How does a small protein grip a surface that offers both backbone hydrogen bonds and greasy side chains, with charged residues around the rim? That is the problem at this site on a universal stress protein, where a strand lies alongside a leucine-bearing helix and a loop.

The target sequence is: MTILIGYLPAPEGEAALRAGFAEAKLRSSAAVVINSQRRGASGTPTEIGEDEIKRIIDLGKESDVEVEVLQPDHEDDLPGTLNDLAEEYRAQLIVIGLRKRSAIGKFILGSQAQRILLEAEVPVLTAKA

The starting minibinder is: DDDDKKIIFEMEPIPDDDDDTVFVLTITIEDDDDVHIVVVELEYDDEDKSAEIEITTDDGHRFTVHLPNKSKKDAKLILLALILLFLDDDDDD

Modelled complex:
Amino acid sequence: MTILIGYLPAPEGEAALRAGFAEAKLRSSAAVVINSQRRGASGTPTEIGEDEIKRIIDLGKESDVEVEVLQPDHEDDLPGTLNDLAEEYRAQLIVIGLRKRSAIGKFILGSQAQRILLEAEVPVLTAKA
Amino acid sequence: DDDDKKIIFEMEPIPDDDDDTVFVLTITIEDDDDVHIVVVELEYDDEDKSAEIEITTDDGHRFTVHLPNKSKKDAKLILLALILLFLDDDDDD
């Protein structure tokens, strides 16, 4: 049993990690953390390095959750990629983060998050930053 | 605290769907021991370029919203925005 977690190096990504690992612990599930690369972007701020991958794995270990980190690249269809991975890993849940606007308190959906909520073939848990 | 709810979005299959003109979304809100379910149905009229959104809460309330002159994509985005505004304003205190 597996939970997919959408991750960016941003507050909403951290919220997704923590909610996802808590849920994986409750369900006795493994976690697959997806750090999807932006298509065509040079030096993209969404990419994470070895130190952050290790931190994520260690964070999962603190919750007794087995973690795999994937960094698919050259994809322009993140919801499709997540659905394919959910089928491959027999995932029961996708976890994503919502970014809160500091000035007005609204939560913001990026274009990929909007598509995930509308197109995902498994339930989606949202985590507020 | 503003982050203690679990909110799960699930798209439901529609057996009698004429392609992509009907969208059903089930929202499960878990707040400690309480579970609340909201069902949202969006029906898009491709001829009129309009959408009808029906929101049904588990306490039996039903709300209908008509969105004239919108694309299907825009109607779905407006649906998500309304839901997020509703969840942002819905305080269980």

All structures and binding effects here come from computation, not measurement.

At the start, the binder's first strand pairs with the target's backbone at Val124 and Thr126, while its helix rests against the target's Leu109, Gln114, Leu117 and Leu118. Each round mutates the best design so far and is judged against it.

Is K6R predicted to strengthen or weaken binding? Weaken it. Lys6, on the binder's first strand, forms a salt bridge with the target's Glu23 and leans on its Leu125. With arginine, the binder has no reliable pose, suggesting that positive charge alone is not enough here.

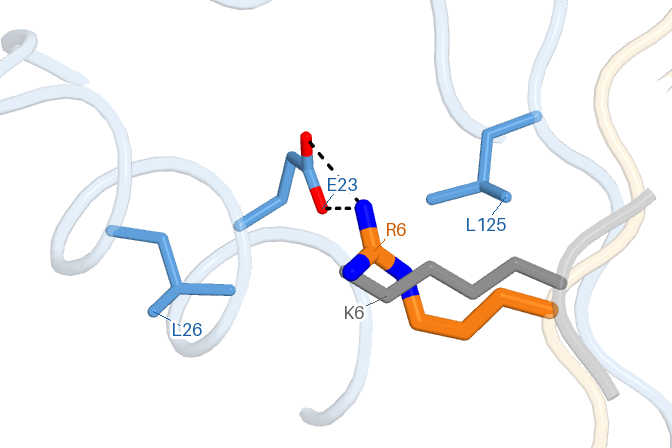
K6R, with the old side chain in gray, the new one in orange, and target residues Glu23, Leu26 and Leu125 in blue. Dashes in these pictures mark polar contacts in a single prediction; the discussion ignores those that don't recur across predictions.

What does D2P do to affinity? The prediction barely moves. Neither aspartate nor proline at this binder loop position keeps in touch with the target, and the starting design stays.

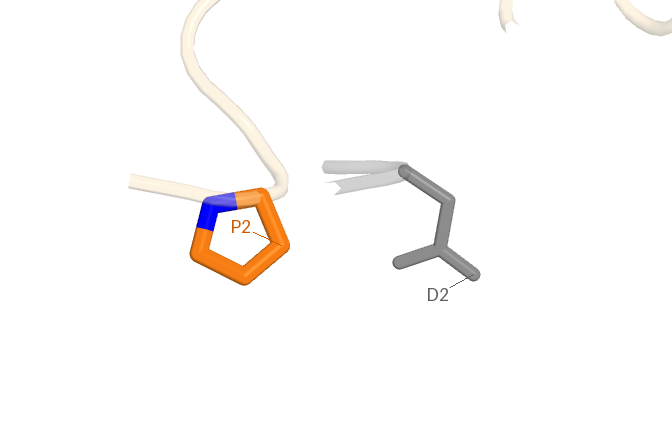
D2P, with the old binder laid onto the new pose and no target residue close enough to draw.

What should we expect from D3Y/D88S? Probably no change in engagement. The binder's loop residue 3, previously free, now meets target Ala19. On the binder's helix, Asp88 only grazes the target's loop, whereas Ser88 settles against its Lys106 and Phe107 and hydrogen-bonds to the Phe107 backbone. The added contacts bring no clear benefit, so neither mutation is kept.

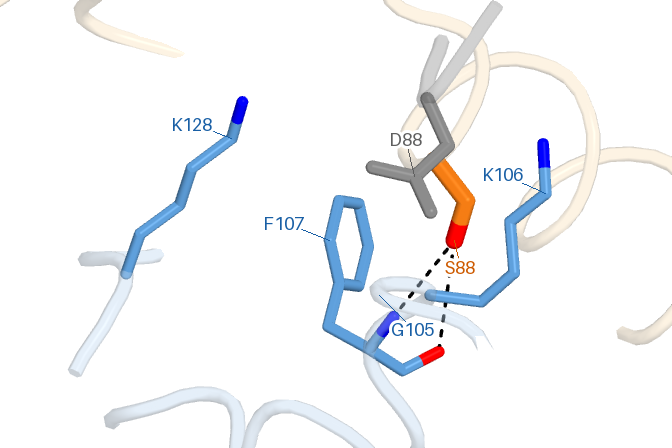
D88S beside target residues Gly105, Lys106, Phe107 and Lys128.

Does F9Q/E10G make the binder stick better? No, predicted binding is far worse, with no dependable pose. In the binder's first strand, Phe9 contacts target Leu117 and Thr126 and pairs with the Val124 backbone, while its neighbor Glu10 rests on target Pro123. Losing the ring and loosening the strand with glycine could both hurt.

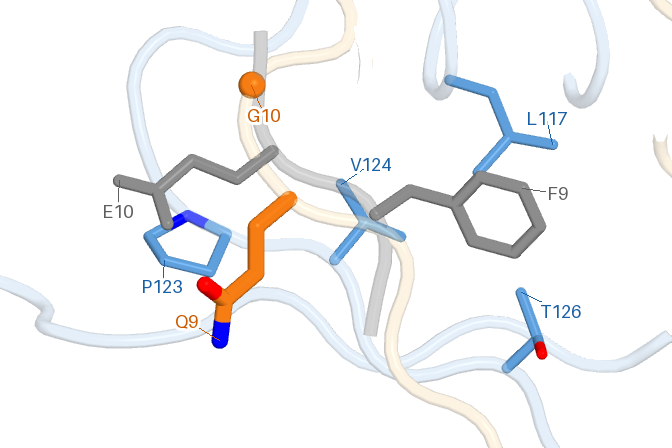
F9Q/E10G laid onto the earlier pose, with target residues Leu117, Pro123, Val124 and Thr126.

Does D88N strengthen or weaken binding? It is predicted to strengthen it greatly, and this becomes the best design so far. Where aspartate hardly engages, the binder's Asn88 nestles against target Lys106 and Phe107 and hydrogen-bonds to the Phe107 backbone. Binder Leu84 also gains contact with target Ile108. A neutral amide can donate a hydrogen bond that aspartate cannot, but serine also bonded there, so exact fit probably matters too.

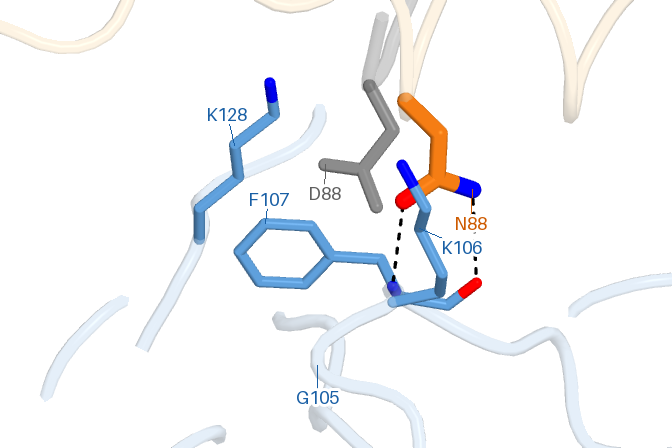
D88N beside target residues Gly105, Lys106, Phe107 and Lys128.

How does I8Y affect affinity? It lowers the predicted affinity. The binder's Ile8, in the first strand, lies across target Pro123 and Leu125. Tyrosine keeps Leu125, reaches target Leu93 and hydrogen-bonds to target Glu23, but gives up Pro123. The compact, branched side chain may simply fit better.

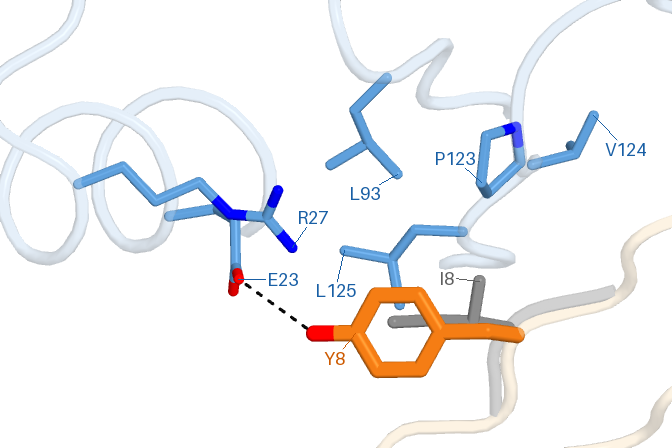
I8Y among target residues including Glu23, Leu93, Pro123 and Leu125.

What is the likely consequence of N88G? Much weaker predicted engagement. Glycine loses the binder's hold on target Lys106 and Phe107. Along the same helix, binder Ile83, Leu84 and Leu87 lose target Leu117, Ile108 and Leu98, respectively. New contacts from binder Lys76 and Leu80 to the target's helix apparently cannot compensate.

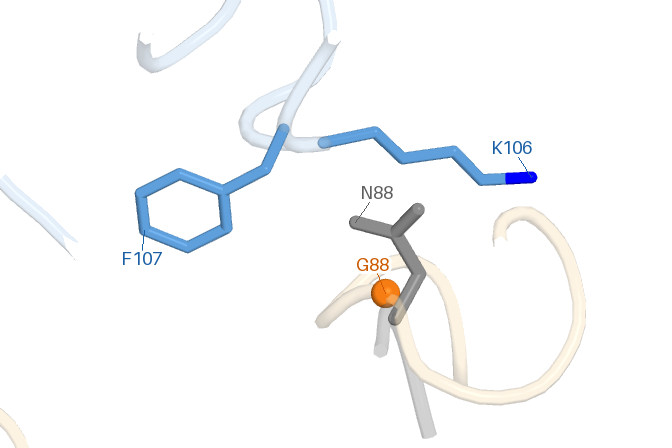
N88G beside target residues Lys106 and Phe107.

Would N88Q give a tighter grip? No, computed binding is far worse. The binder's Gln88 retains the backbone hydrogen bond and the contact with target Lys106, but no longer packs against target Phe107, and binder Leu84 loses target Ile108. The same amide on a longer arm seems to fit this loop poorly.

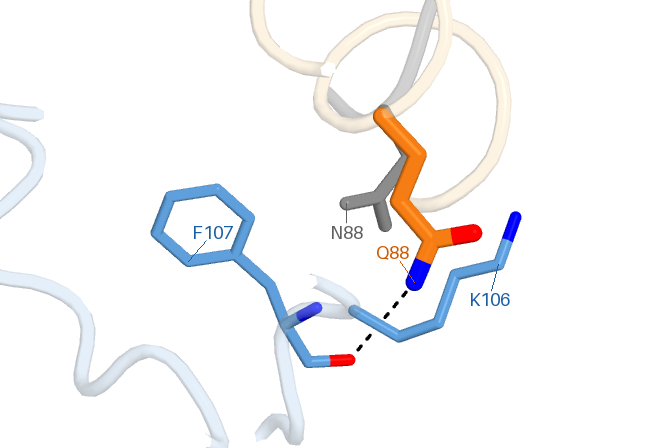
N88Q beside target residues Lys106 and Phe107.

Is K6L/I7L expected to help or harm binding? Harm it badly, leaving no trustworthy pose. Leucine at binder position 6 cannot form the salt bridge to target Glu23, while binder Ile7 had been hydrogen-bonding to target Thr126 through its backbone. The lost charge is a plausible cause, though this round does not separate the mutations.

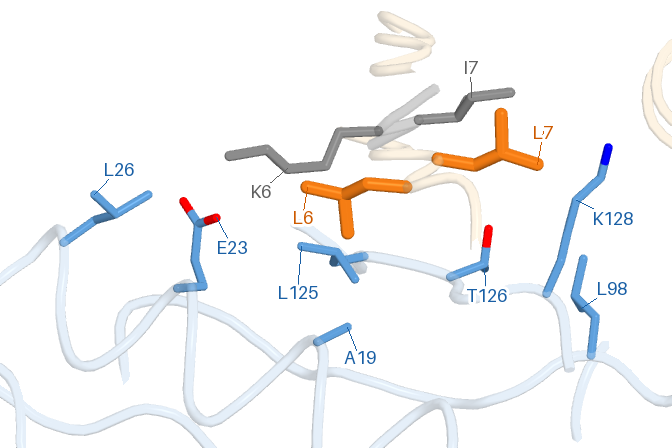
K6L/I7L with target residues including Glu23, Leu125, Thr126 and Lys128.

What does L80Y do to affinity? It reduces it in the prediction. On the binder's helix, both leucine and tyrosine touch target Gln114 and Leu118, so the contacts do not explain the drop.

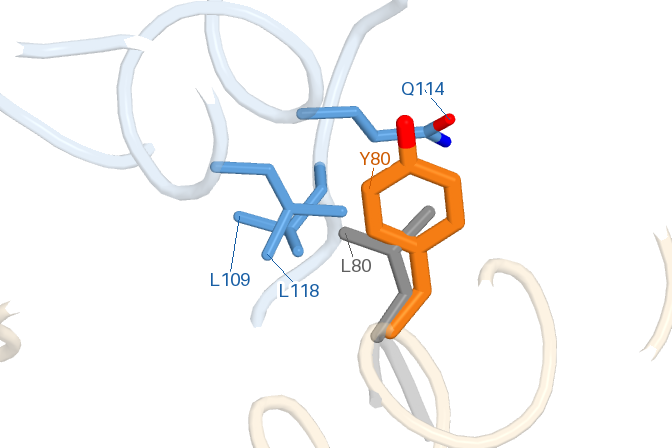
L80Y beside target residues Leu109, Gln114 and Leu118.

What follows from I83E? Probably far weaker engagement, and the binder can no longer be placed with confidence. Ile83, on its helix, sits against target Leu117. Putting a carboxylate on that oily surface likely means shedding water with no polar partner in return.

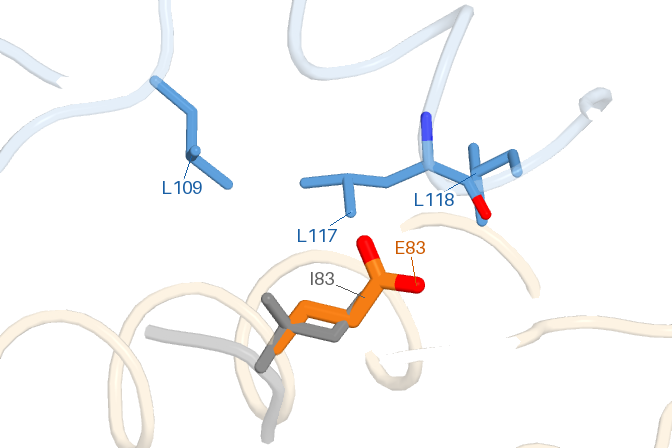
I83E laid onto the earlier pose, with target residues Leu109, Leu117 and Leu118.

Does L80M help the binder hold on? No, modelled binding is worse. Methionine meets the same target residues as leucine, Gln114 and Leu118. Again the contacts offer no explanation, although a flexible chain may cost more to hold still.

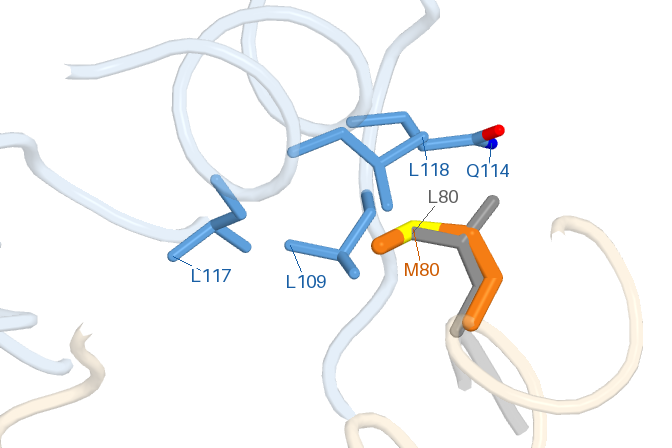
L80M beside target residues Leu109, Gln114, Leu117 and Leu118.

Will P13K strengthen or weaken binding? It is predicted to strengthen it, and it joins D88N in the best design so far. Neither residue at this position on the binder's first strand has a steady target contact. Elsewhere, binder Lys76 gains target Leu118, and binder Asp90 forms a salt bridge with target Lys128. The effect looks indirect, perhaps because removing proline relaxes the strand.

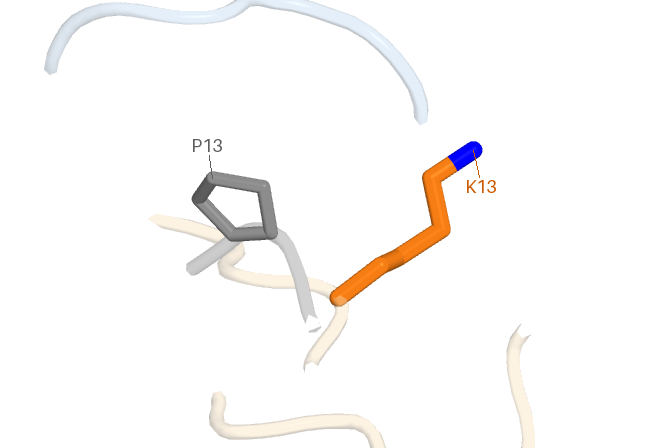
P13K, with no target residue close enough to draw.

What does I8Y do to affinity in this new background? Predicted affinity falls again. The binder's tyrosine makes the same trade, leaving target Pro123 for Leu93 and Glu23, and binder Lys76 loses target Leu118. An extra hydrogen bond need not be a net gain.

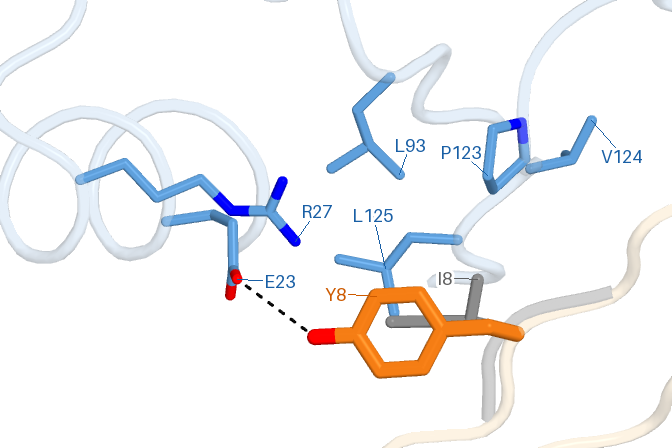
I8Y among target residues including Glu23, Leu93, Pro123 and Leu125.

How should I7L/L84E change engagement? It is expected to make it stronger, and both mutations carry forward. Binder Leu7 preserves the backbone hydrogen bonds to target Thr126. On the binder's helix, Leu84 had touched target Ile108 and Leu109; Glu84 keeps only Leu109 but also hydrogen-bonds to its backbone. Binder Ile83 now reaches Leu109 too. Better anchoring of that loop could explain the gain, but neither mutation is tested alone.

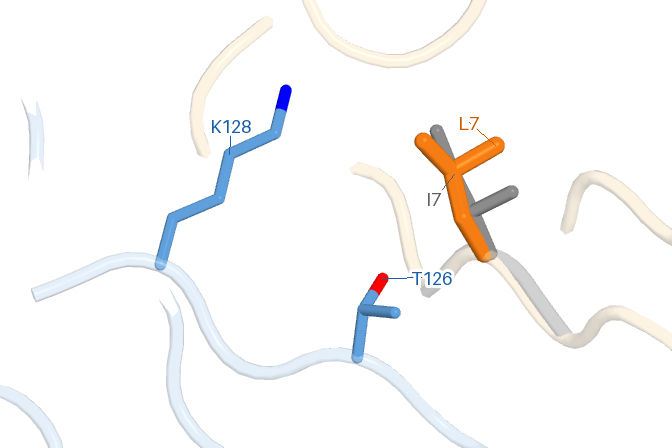
I7L beside target residues Thr126 and Lys128.

Does D20N/H36Q make the binder stick better? No, predicted binding stays roughly where it was, and the pair is dropped. These positions, on the binder's second and third strands, have no lasting target contact before or after.

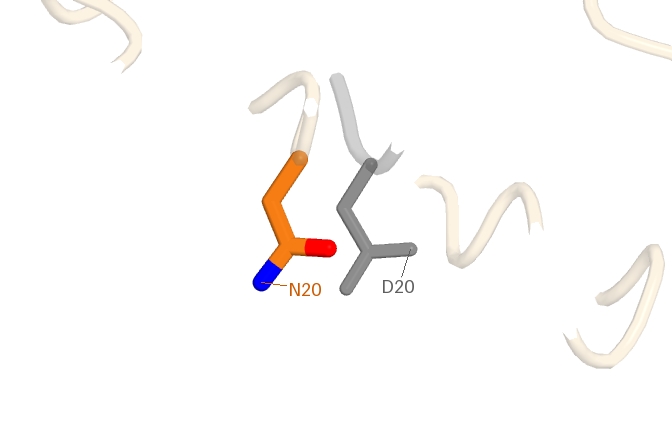
D20N, with no target residue close enough to draw.

Is L80I/D91E predicted to strengthen or weaken binding? Neither, so the best design so far stands. Binder Ile80 keeps target Gln114 and Leu118 and adds Leu109. Meanwhile, the binder's loop residue 91 loses its salt bridge to target Lys106, and binder Lys76 loses target Leu118. Gains and losses may cancel, or all may be minor.

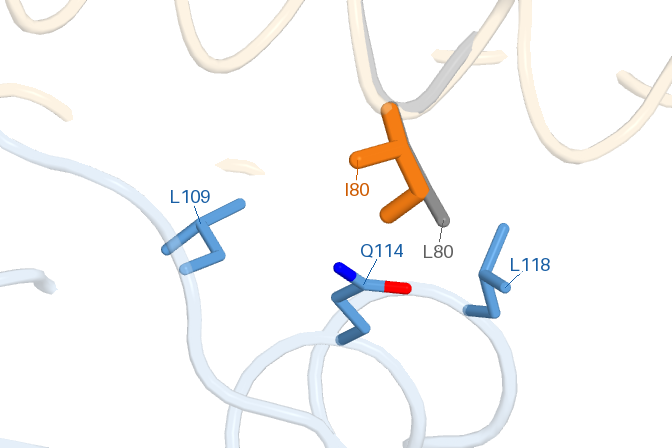
L80I beside target residues Leu109, Gln114 and Leu118.

Where does F9L/D91E leave affinity? Far lower, by the prediction. Binder Leu9 keeps target Leu117 and the Val124 backbone pairing but loses Thr126. Binder Met11 comes off target Leu118, and the salt bridge to target Lys106 disappears again. Since D91E was tolerated alongside L80I, the missing ring is the likelier cause, though that remains an inference.

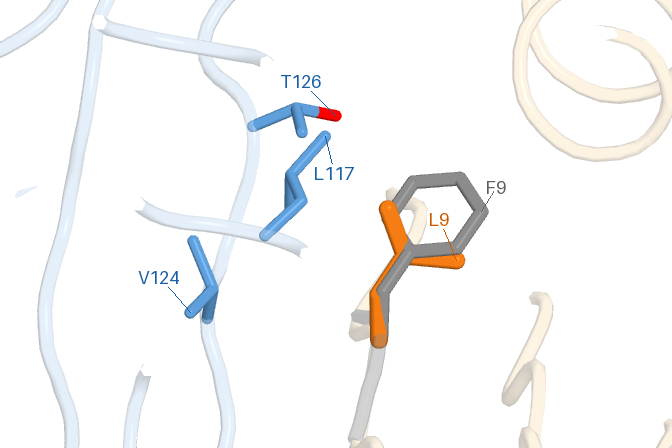
F9L beside target residues Leu117, Val124 and Thr126.

What would E10M mean for engagement? Probably no change. The binder's Glu10 touches target Pro123, and methionine extends that contact to Glu121 and Val122 without a clear predicted benefit. It is not kept.

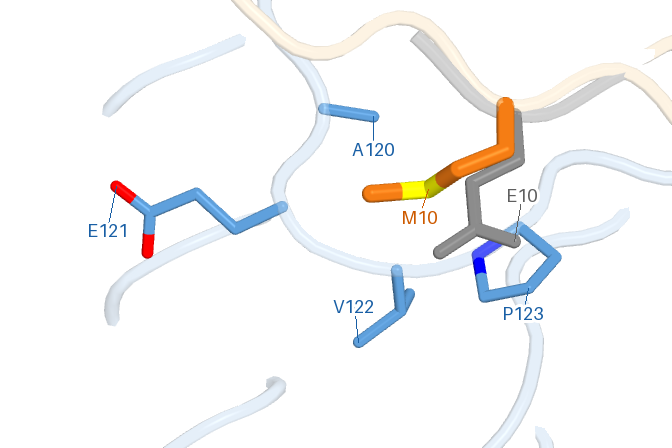
E10M beside target residues Ala120, Glu121, Val122 and Pro123.

The best design overall carries I7L/P13K/L84E/D88N and is predicted to bind far better than the start, with a confidently modelled interface.

Its sequence is: DDDDKKLIFEMEKIPDDDDDTVFVLTITIEDDDDVHIVVVELEYDDEDKSAEIEITTDDGHRFTVHLPNKSKKDAKLILLALIELFLNDDDDD

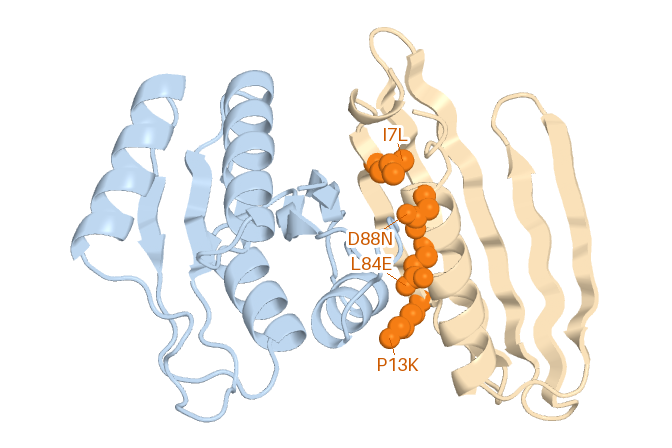
The final complex, with the target in pale blue, the binder in pale orange, and side chains that differ from the start as orange spheres.

So what does this target want? The predictions favor a binder strand that pairs with the target's Val124 and Thr126 through positions 9 and 7. On that strand, they favor lysine at 6 facing target Glu23, a branched hydrophobic residue at 8, and probably an aromatic ring at 9. Nearby, lysine is preferred to proline at 13.

On the binder's helix, they favor leucine or possibly isoleucine at 80 and a hydrophobic residue at 83, covering the target's leucines. Against the target's loop, they favor well-fitted polar side chains that bond to its backbone: above all Asn88, and also Glu84 when accompanied by Leu7.

The changes to avoid, by these predictions, are replacing the binder's Lys6 or Phe9, tyrosine at 8, tyrosine or methionine at 80, glutamate at 83, and aspartate, glycine or glutamine at 88.